# Redesigning a minibinder against a DUF995 domain-containing protein

The target is a DUF995 domain-containing protein from Methylovirgula sp. 4M-Z18.

Target sequence: MATAVAAIVPTAMAAQSETAKALAGKPLTGSELTQLYRNRTWIWDHGGGYFAAKDNTFNAWSGKGSSASYGEGVWFTASGGRLCFDAEWHSAQGNAPALTCFSHREKNGVIYQRREPAGAWYIFKHARVKHDDAYLKLQLGDRVAGHIPRIKERLASN

Starting binder sequence: MSKLTKKEKLYYRIYKRALKFLEEYYDLLDDDQADDKKDMAKNIANVKKKIKKYEKKMKKAKD

Modelled complex:
Amino acid sequence: MATAVAAIVPTAMAAQSETAKALAGKPLTGSELTQLYRNRTWIWDHGGGYFAAKDNTFNAWSGKGSSASYGEGVWFTASGGRLCFDAEWHSAQGNAPALTCFSHREKNGVIYQRREPAGAWYIFKHARVKHDDAYLKLQLGDRVAGHIPRIKERLASN
Amino acid sequence: MSKLTKKEKLYYRIYKRALKFLEEYYDLLDDDQADDKKDMAKNIANVKKKIKKYEKKMKKAKD
């Protein structure tokens, strides 16, 4: 189920230039992370994940057609600017748990992000937001719930 | 179990796993990272409260 968020991974060249800047910054606090993610859907390539404020639930879907999966779980923050979601993913191959964490650091109004444990740092949000910032993929509201019933139905008929 | 719904059992399992990850991460912090330890202890306490609510519901249903 690591593939559920693979579309978020940035290019290697941009990541190299941003590592020193990210490490010179400070990690986002749990409060800052909660403000950034709560009640928002992270839109990724062929899917998304919704970070509910109520009970810190996390619901997600990923993939195309018969390869689509959905996830049910929770999200939480941890030290080092970590935003994590721990979900059970349901697919044609069965059910599997997965923990996914992203680290966040801030310097001079810029937010840097990386996928743990070994992802490269990239700009998540420029100080003046740019149209292609990954930050803009965090959109208010539950944009996941409408997709899950169809995926469940498809998995049940197979 | 009749004590917890299917969805409650799922989240209980997930919260138990999340606690394991948080405690492992807490154990990696050094003594000079006091602010990080305080923040992590708060998150761990919140997750423990969620788990205890489920466990209390399980125990109450037996009575």

All structures and effects on binding are a prediction model's presumably reasonable guesses, not measurements.

## Variant 1

The starting binder, our first parent, receives two changes: Arg17 to Asp in helix 1 and Asn43 to Trp in helix 2. Arg17 forms a salt bridge with target Asp86, while Asn43 hydrogen-bonds to the backbone and side chain of target Thr77.

Predicted affinity falls, so the parent stays. Trp43 lies against target Asn56, Phe76 and Thr77 but loses the backbone bond. Asp17 puts a negative charge beside Asp86, and binder Lys50 loses its salt bridge to target Asp55. Any of these could contribute.

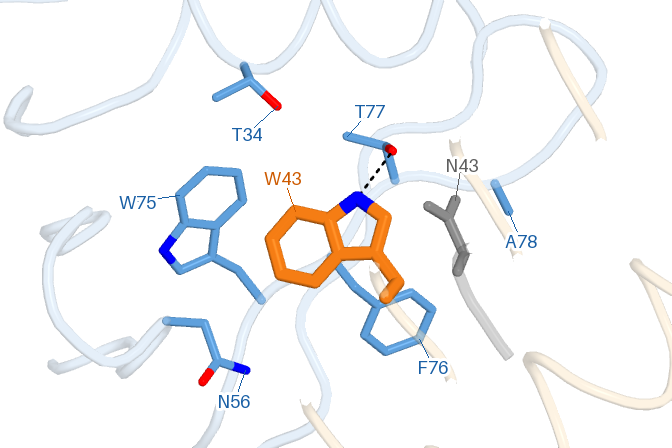
Asn43 to Trp near target Asn56, Phe76 and Thr77, with the old side chain gray, the new one orange and target residues blue. The close-ups each come from a single predicted structure, whose polar contacts are dashed; the text goes by what most predictions agree on, which may be fewer bonds.

## Variant 2

Binder Phe21, which rests against target Leu99 from helix 1, changes to His.

Predicted binding is essentially unchanged, and the parent is kept. His21 still touches Leu99 and adds a hydrogen bond to target Asp86, perhaps offset by the loss of binder Lys50's salt bridge.

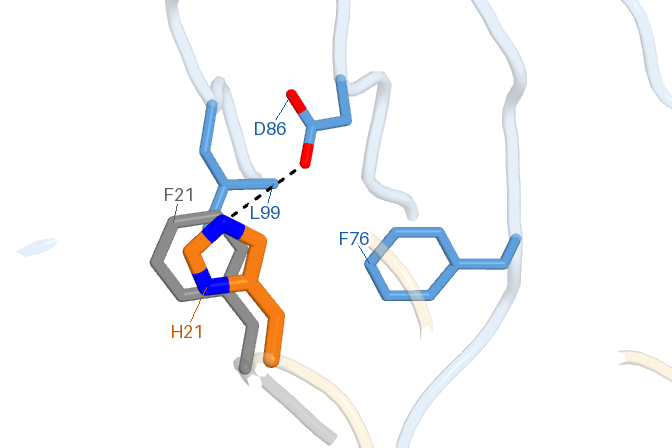
Phe21 to His beside target Phe76, Asp86 and Leu99.

## Variant 3

Helix 1 takes three changes: Arg13 to Ser, Arg17 to Phe and Leu22 to His. The arginines pair with target Glu88 and Asp86 respectively, and Leu22 contacts target Phe76.

The variant ranks far lower and is dropped. The model cannot place it reliably, so its contacts are unknown. Removing two salt bridges while making a hydrophobic contact polar plausibly costs too much.

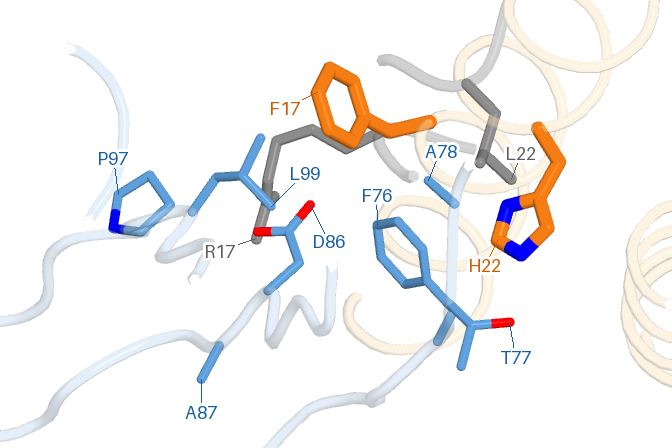
Leu22 to His and Arg17 to Phe, with target Phe76, Asp86 and Leu99.

## Variant 4

Binder Asn43, the hydrogen-bonding partner of target Thr77, changes to Phe.

The modelled interaction gets weaker, and Asn stays. The ring meets target Asn56 and Phe76 but cannot replace the hydrogen bonds, and binder Mett40's neighbourhood shifts so that it no longer touches target Ser79. Polar bonding seems to matter more than bulk here.

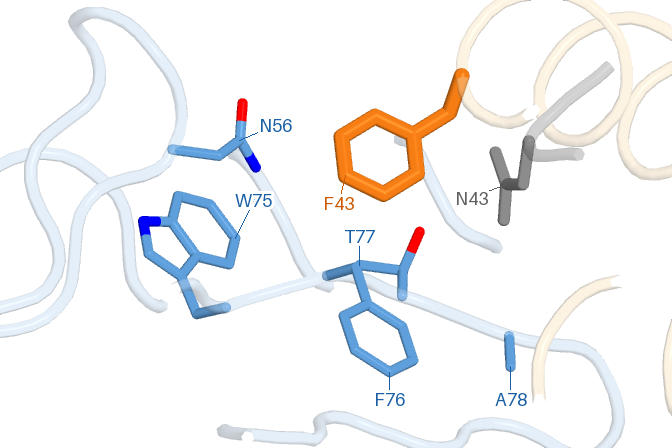
Asn43 to Phe among target Asn56, Phe76 and Thr77.

## Variant 5

The binder changes are Arg17 to Ile and Met40 to Lys. In the parent, Arg17 pairs with target Asp86, and Met40 in helix 2 lies against target Ala78 and Ser79.

Predicted binding is greatly reduced, and neither change is kept. No dependable binding arrangement emerges. The cause may be the missing salt bridge, the new charge at a packing position, or both.

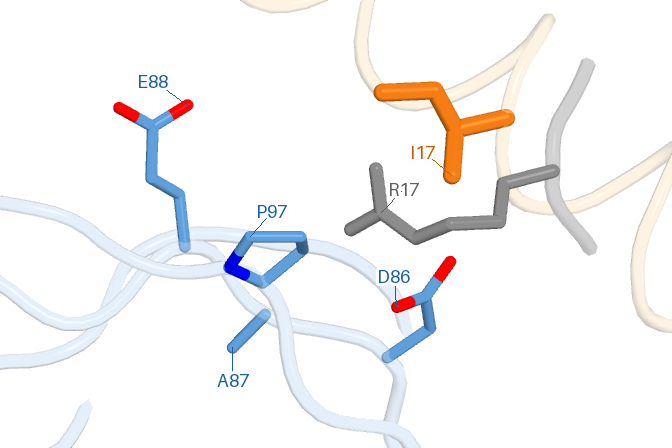
Arg17 to Ile near target Asp86, Glu88 and Pro97.

## Variant 6

Binder Asn43 changes to Gln, lengthening by one carbon the side chain that bonds to target Thr77.

Predicted affinity rises, and this variant becomes the parent. Gln43 bonds to both the backbone and side chain of Thr77, as Asn did. Its extra reach may allow better geometry, though the contacts alone do not explain the gain.

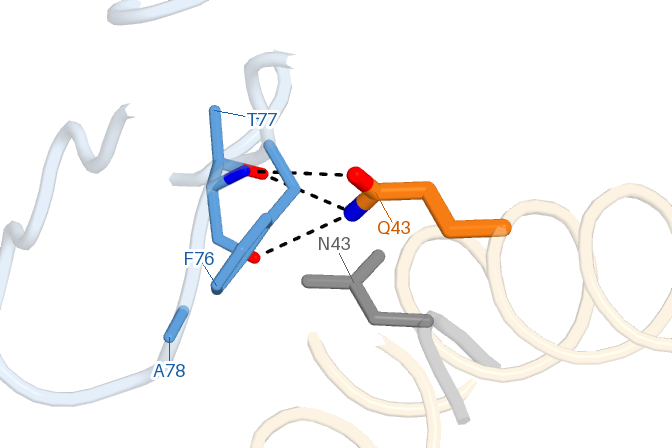
Asn43 to Gln beside target Phe76, Thr77 and Ala78.

## Variant 7

In helix 1, Tyr11 changes to Met. The parent's ring sits against target Gly73 and Val74.

This variant ranks higher and takes over as parent. Met11 only grazes those residues, but binder Tyr25 gains contact with target Phe76 and a backbone hydrogen bond to target Ser79. Binder Lys7 also no longer sits near the like-charged target Lys152. A slimmer side chain may let the helix settle better.

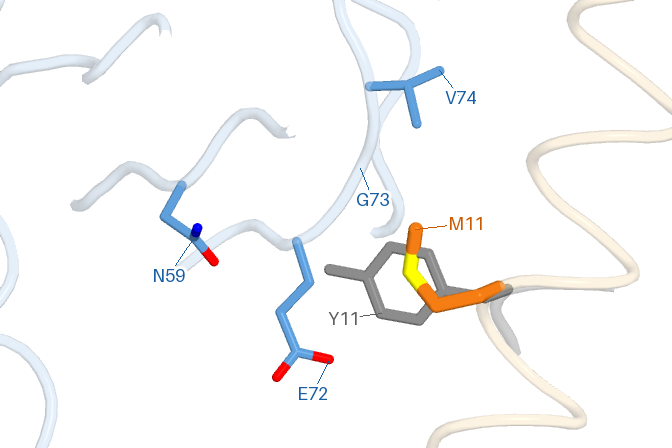
Tyr11 to Met with target Glu72, Gly73 and Val74.

## Variant 8

Three changes fall in helix 1: Ile14 to Thr, Ala18 to Val and Tyr25 to Phe. Ile14 touches target Gly73 and Val74, Ala18 touches target Phe76, and Tyr25 reaches target Phe76, Ala78, Ser79, Arg82 and Cys101.

Predicted affinity holds about level, so the parent remains. Thr14 adds contact with target Asp86 and Val18 still meets Phe76, while Phe25 keeps only Ala78 and Arg82. Gains and losses may cancel, or each change may matter little.

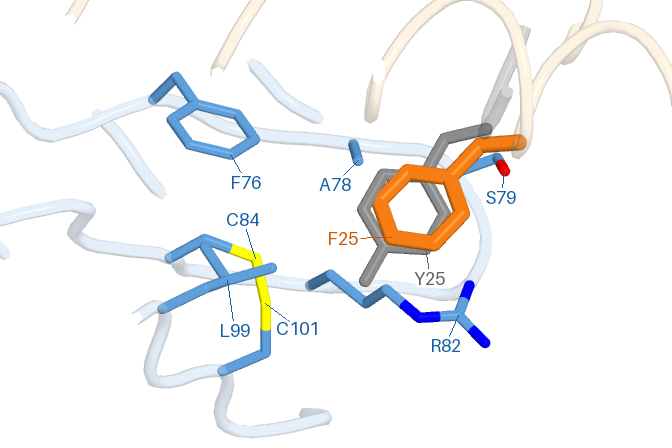
Tyr25 to Phe near target Phe76, Ala78, Arg82 and Cys101.

## Variant 9

This variant combines binder Ala18 to His, Leu22 to Trp and Lys50 to Asn. Ala18 and Leu22 both contact target Phe76, and Lys50 in helix 2 forms a salt bridge with target Asp55.

The modelled interaction gets much weaker, and the variant is discarded. Its position on the target is uncertain. Two larger rings could crowd Phe76, although their effect cannot be separated from the removal of the charge.

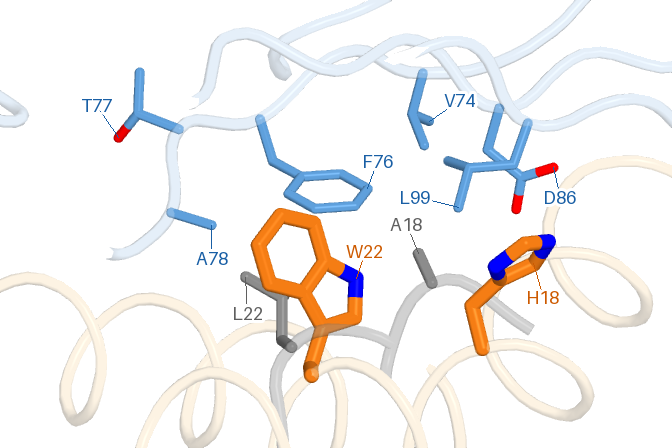
Ala18 to His and Leu22 to Trp, laid onto the parent's pose, near target Val74, Phe76 and Ala78.

## Variant 10

Binder Phe21 changes to His, alongside Lys48 to Arg and Lys56 to Glu in helix 2. Phe21 now touches target Phe76, Asp86 and Leu99, while neither lysine has a lasting target contact.

Predicted binding is improved, and all three changes carry forward. His21 touches only Leu99, and Arg48 and Glu56 find no steady partner, so the contacts offer no explanation. Altered overall charge or helix stability might contribute, but no single change can be credited.

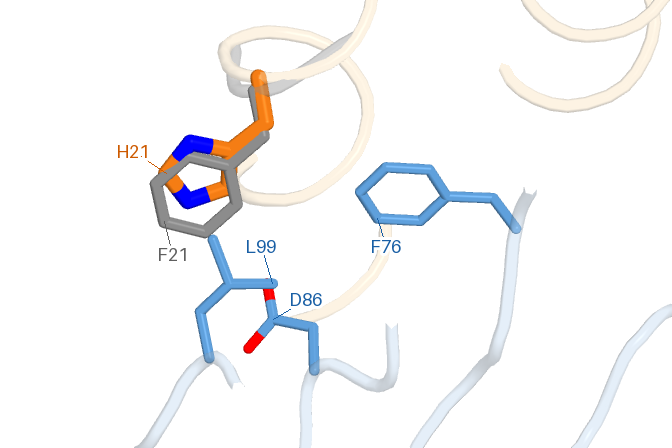
Phe21 to His with target Phe76, Asp86 and Leu99.

## Variant 11

Binder Met40, lying against target Ala78 and Ser79, changes to Gln.

The variant ranks lower, so Met stays. Gln40 keeps the Ala78 contact and hydrogen-bonds to the Ser79 backbone. That bond probably fails to repay the cost of stripping water from an amide and giving up methionine's hydrophobic packing.

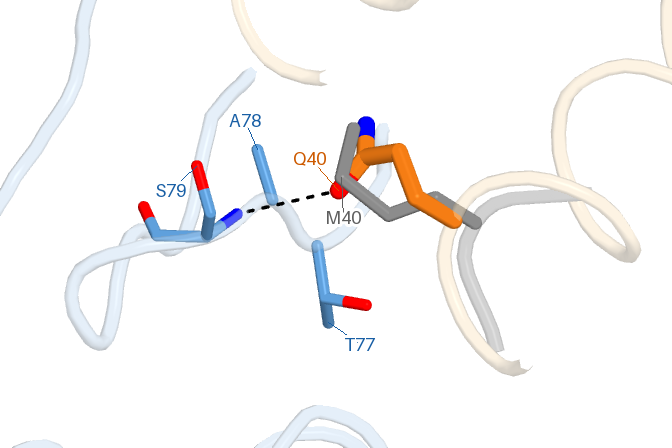
Met40 to Gln beside target Thr77, Ala78 and Ser79.

## Variant 12

Binder Ala18, which touches target Phe76, changes to Val, this time alone.

Predicted binding is about the same, and the parent is retained. Val18 additionally reaches target Val74 and Asp86, and binder His21 gains a hydrogen bond to Asp86. There seems to be room for valine, but extra contacts need not raise predicted affinity.

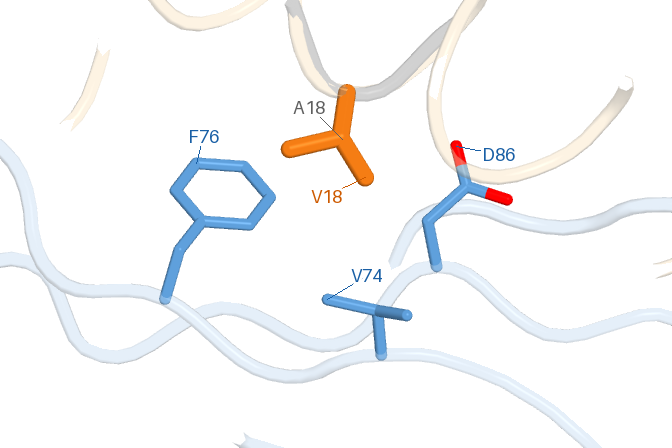
Ala18 to Val among target Val74, Phe76 and Asp86.

## Variant 13

Binder Arg13 and Lys50 both change to Asn. They form salt bridges with target Glu88 and Asp55 respectively.

The modelled interaction gets stronger, making this the new parent. Asn13 has no stable partner, while Asn50 still touches Asp55. Elsewhere, binder Lys7 and Met11 settle against target Glu72 and Gly73, and binder Asp39 hydrogen-bonds to the backbone of target Gly30. These gains may outweigh the salt bridges, which often contribute little when exposed to water.

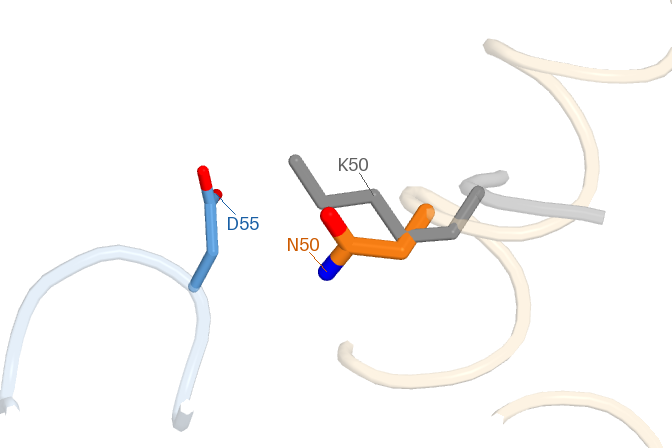
Lys50 to Asn next to target Asp55.

## Variant 14

Binder Leu22 changes to Val and Met40 to Phe. Leu22 rests on target Phe76, and Met40 on target Ala78 and Ser79.

Predicted affinity falls sharply, and the parent stands. Both replacements keep those contacts, but Phe40 also reaches target Thr77, while binder Gln43 loses its packing and backbone bond there. The ring may displace Gln43, though the shorter Val22 could share the blame.

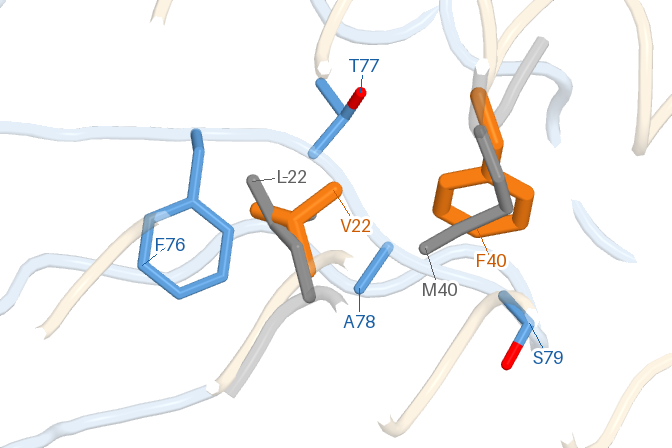
Met40 to Phe and Leu22 to Val, with target Phe76, Thr77, Ala78 and Ser79.

## Variant 15

Binder Ile14 to Thr is paired with Asp39 to Asn. Ile14 contacts target Gly73 and Val74, and Asp39 in helix 2 bonds to the backbone of target Gly30.

Predicted binding is reduced, so neither change is adopted. Thr14 keeps its neighbours and adds target Asp86, but Asn39 loses the Gly30 bond. Because Thr14 appeared in a neutral variant earlier, position 39 is the likelier cause.

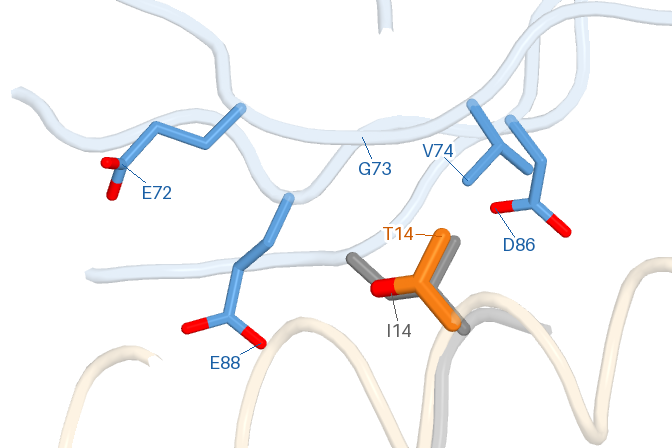
Ile14 to Thr near target Gly73, Val74 and Asp86.

## Variant 16

Binder Asp39, bonded to the backbone of target Gly30, changes to Asn on its own.

This variant ranks lower, and Asp stays. Asn39 only brushes target Gly30 and Thr77. A charged carboxylate is probably the better acceptor for a backbone NH, and this change alone could account for the previous result.

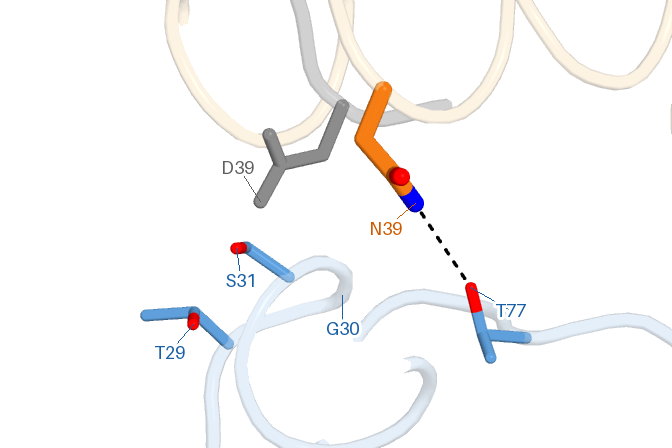
Asp39 to Asn beside target Gly30 and Thr77.

## What the predictions favor

The best design is variant 13, which ranks far higher than the start. It carries Tyr11 to Met, Arg13 to Asn, Phe21 to His, Asn43 to Gln, Lys48 to Arg, Lys50 to Asn and Lys56 to Glu.

Final binder sequence: MSKLTKKEKLMYNIYKRALKHLEEYYDLLDDDQADDKKDMAKQIANVRKNIKKYEEKMKKAKD

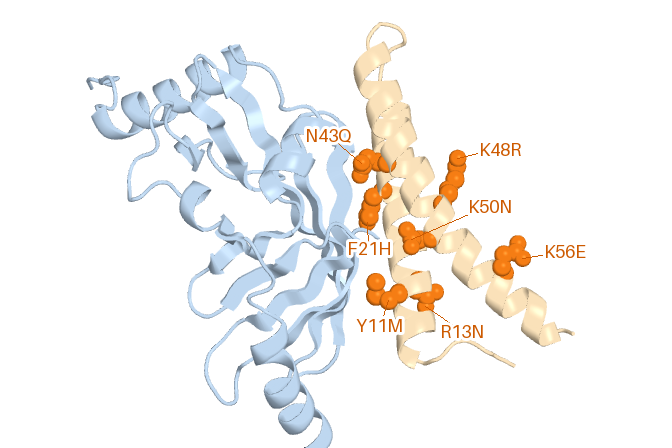
The final complex, with the target pale blue, the binder pale orange and side chains that differ from the start as orange spheres.

On helix 1, the predictions favor modestly sized nonpolar side chains: Met11 and Ile14 at target Gly73 and Val74, and Ala18 and Leu22 at target Phe76. Valine is tolerated at 18, and either His or Phe at 21 suits target Leu99. Binder Arg17, paired with target Asp86 and Glu88 in the final model, looks worth keeping: every variant replacing it ranks lower, though none replaces it alone.

On helix 2, they favor Asp39 for the target's Gly30 backbone, flexible hydrophobic Met40 against target Ala78 and Ser79, and the Gln43 amide at target Thr77. Positive charges at binder positions 13 and 50 appear dispensable.

The predictions argue against aromatic rings at binder position 43 and neutral amides at 39 or 40. Less certainly, because those changes come in combinations, they also disfavor charge or bulk at 40 and large rings at 18 and 22.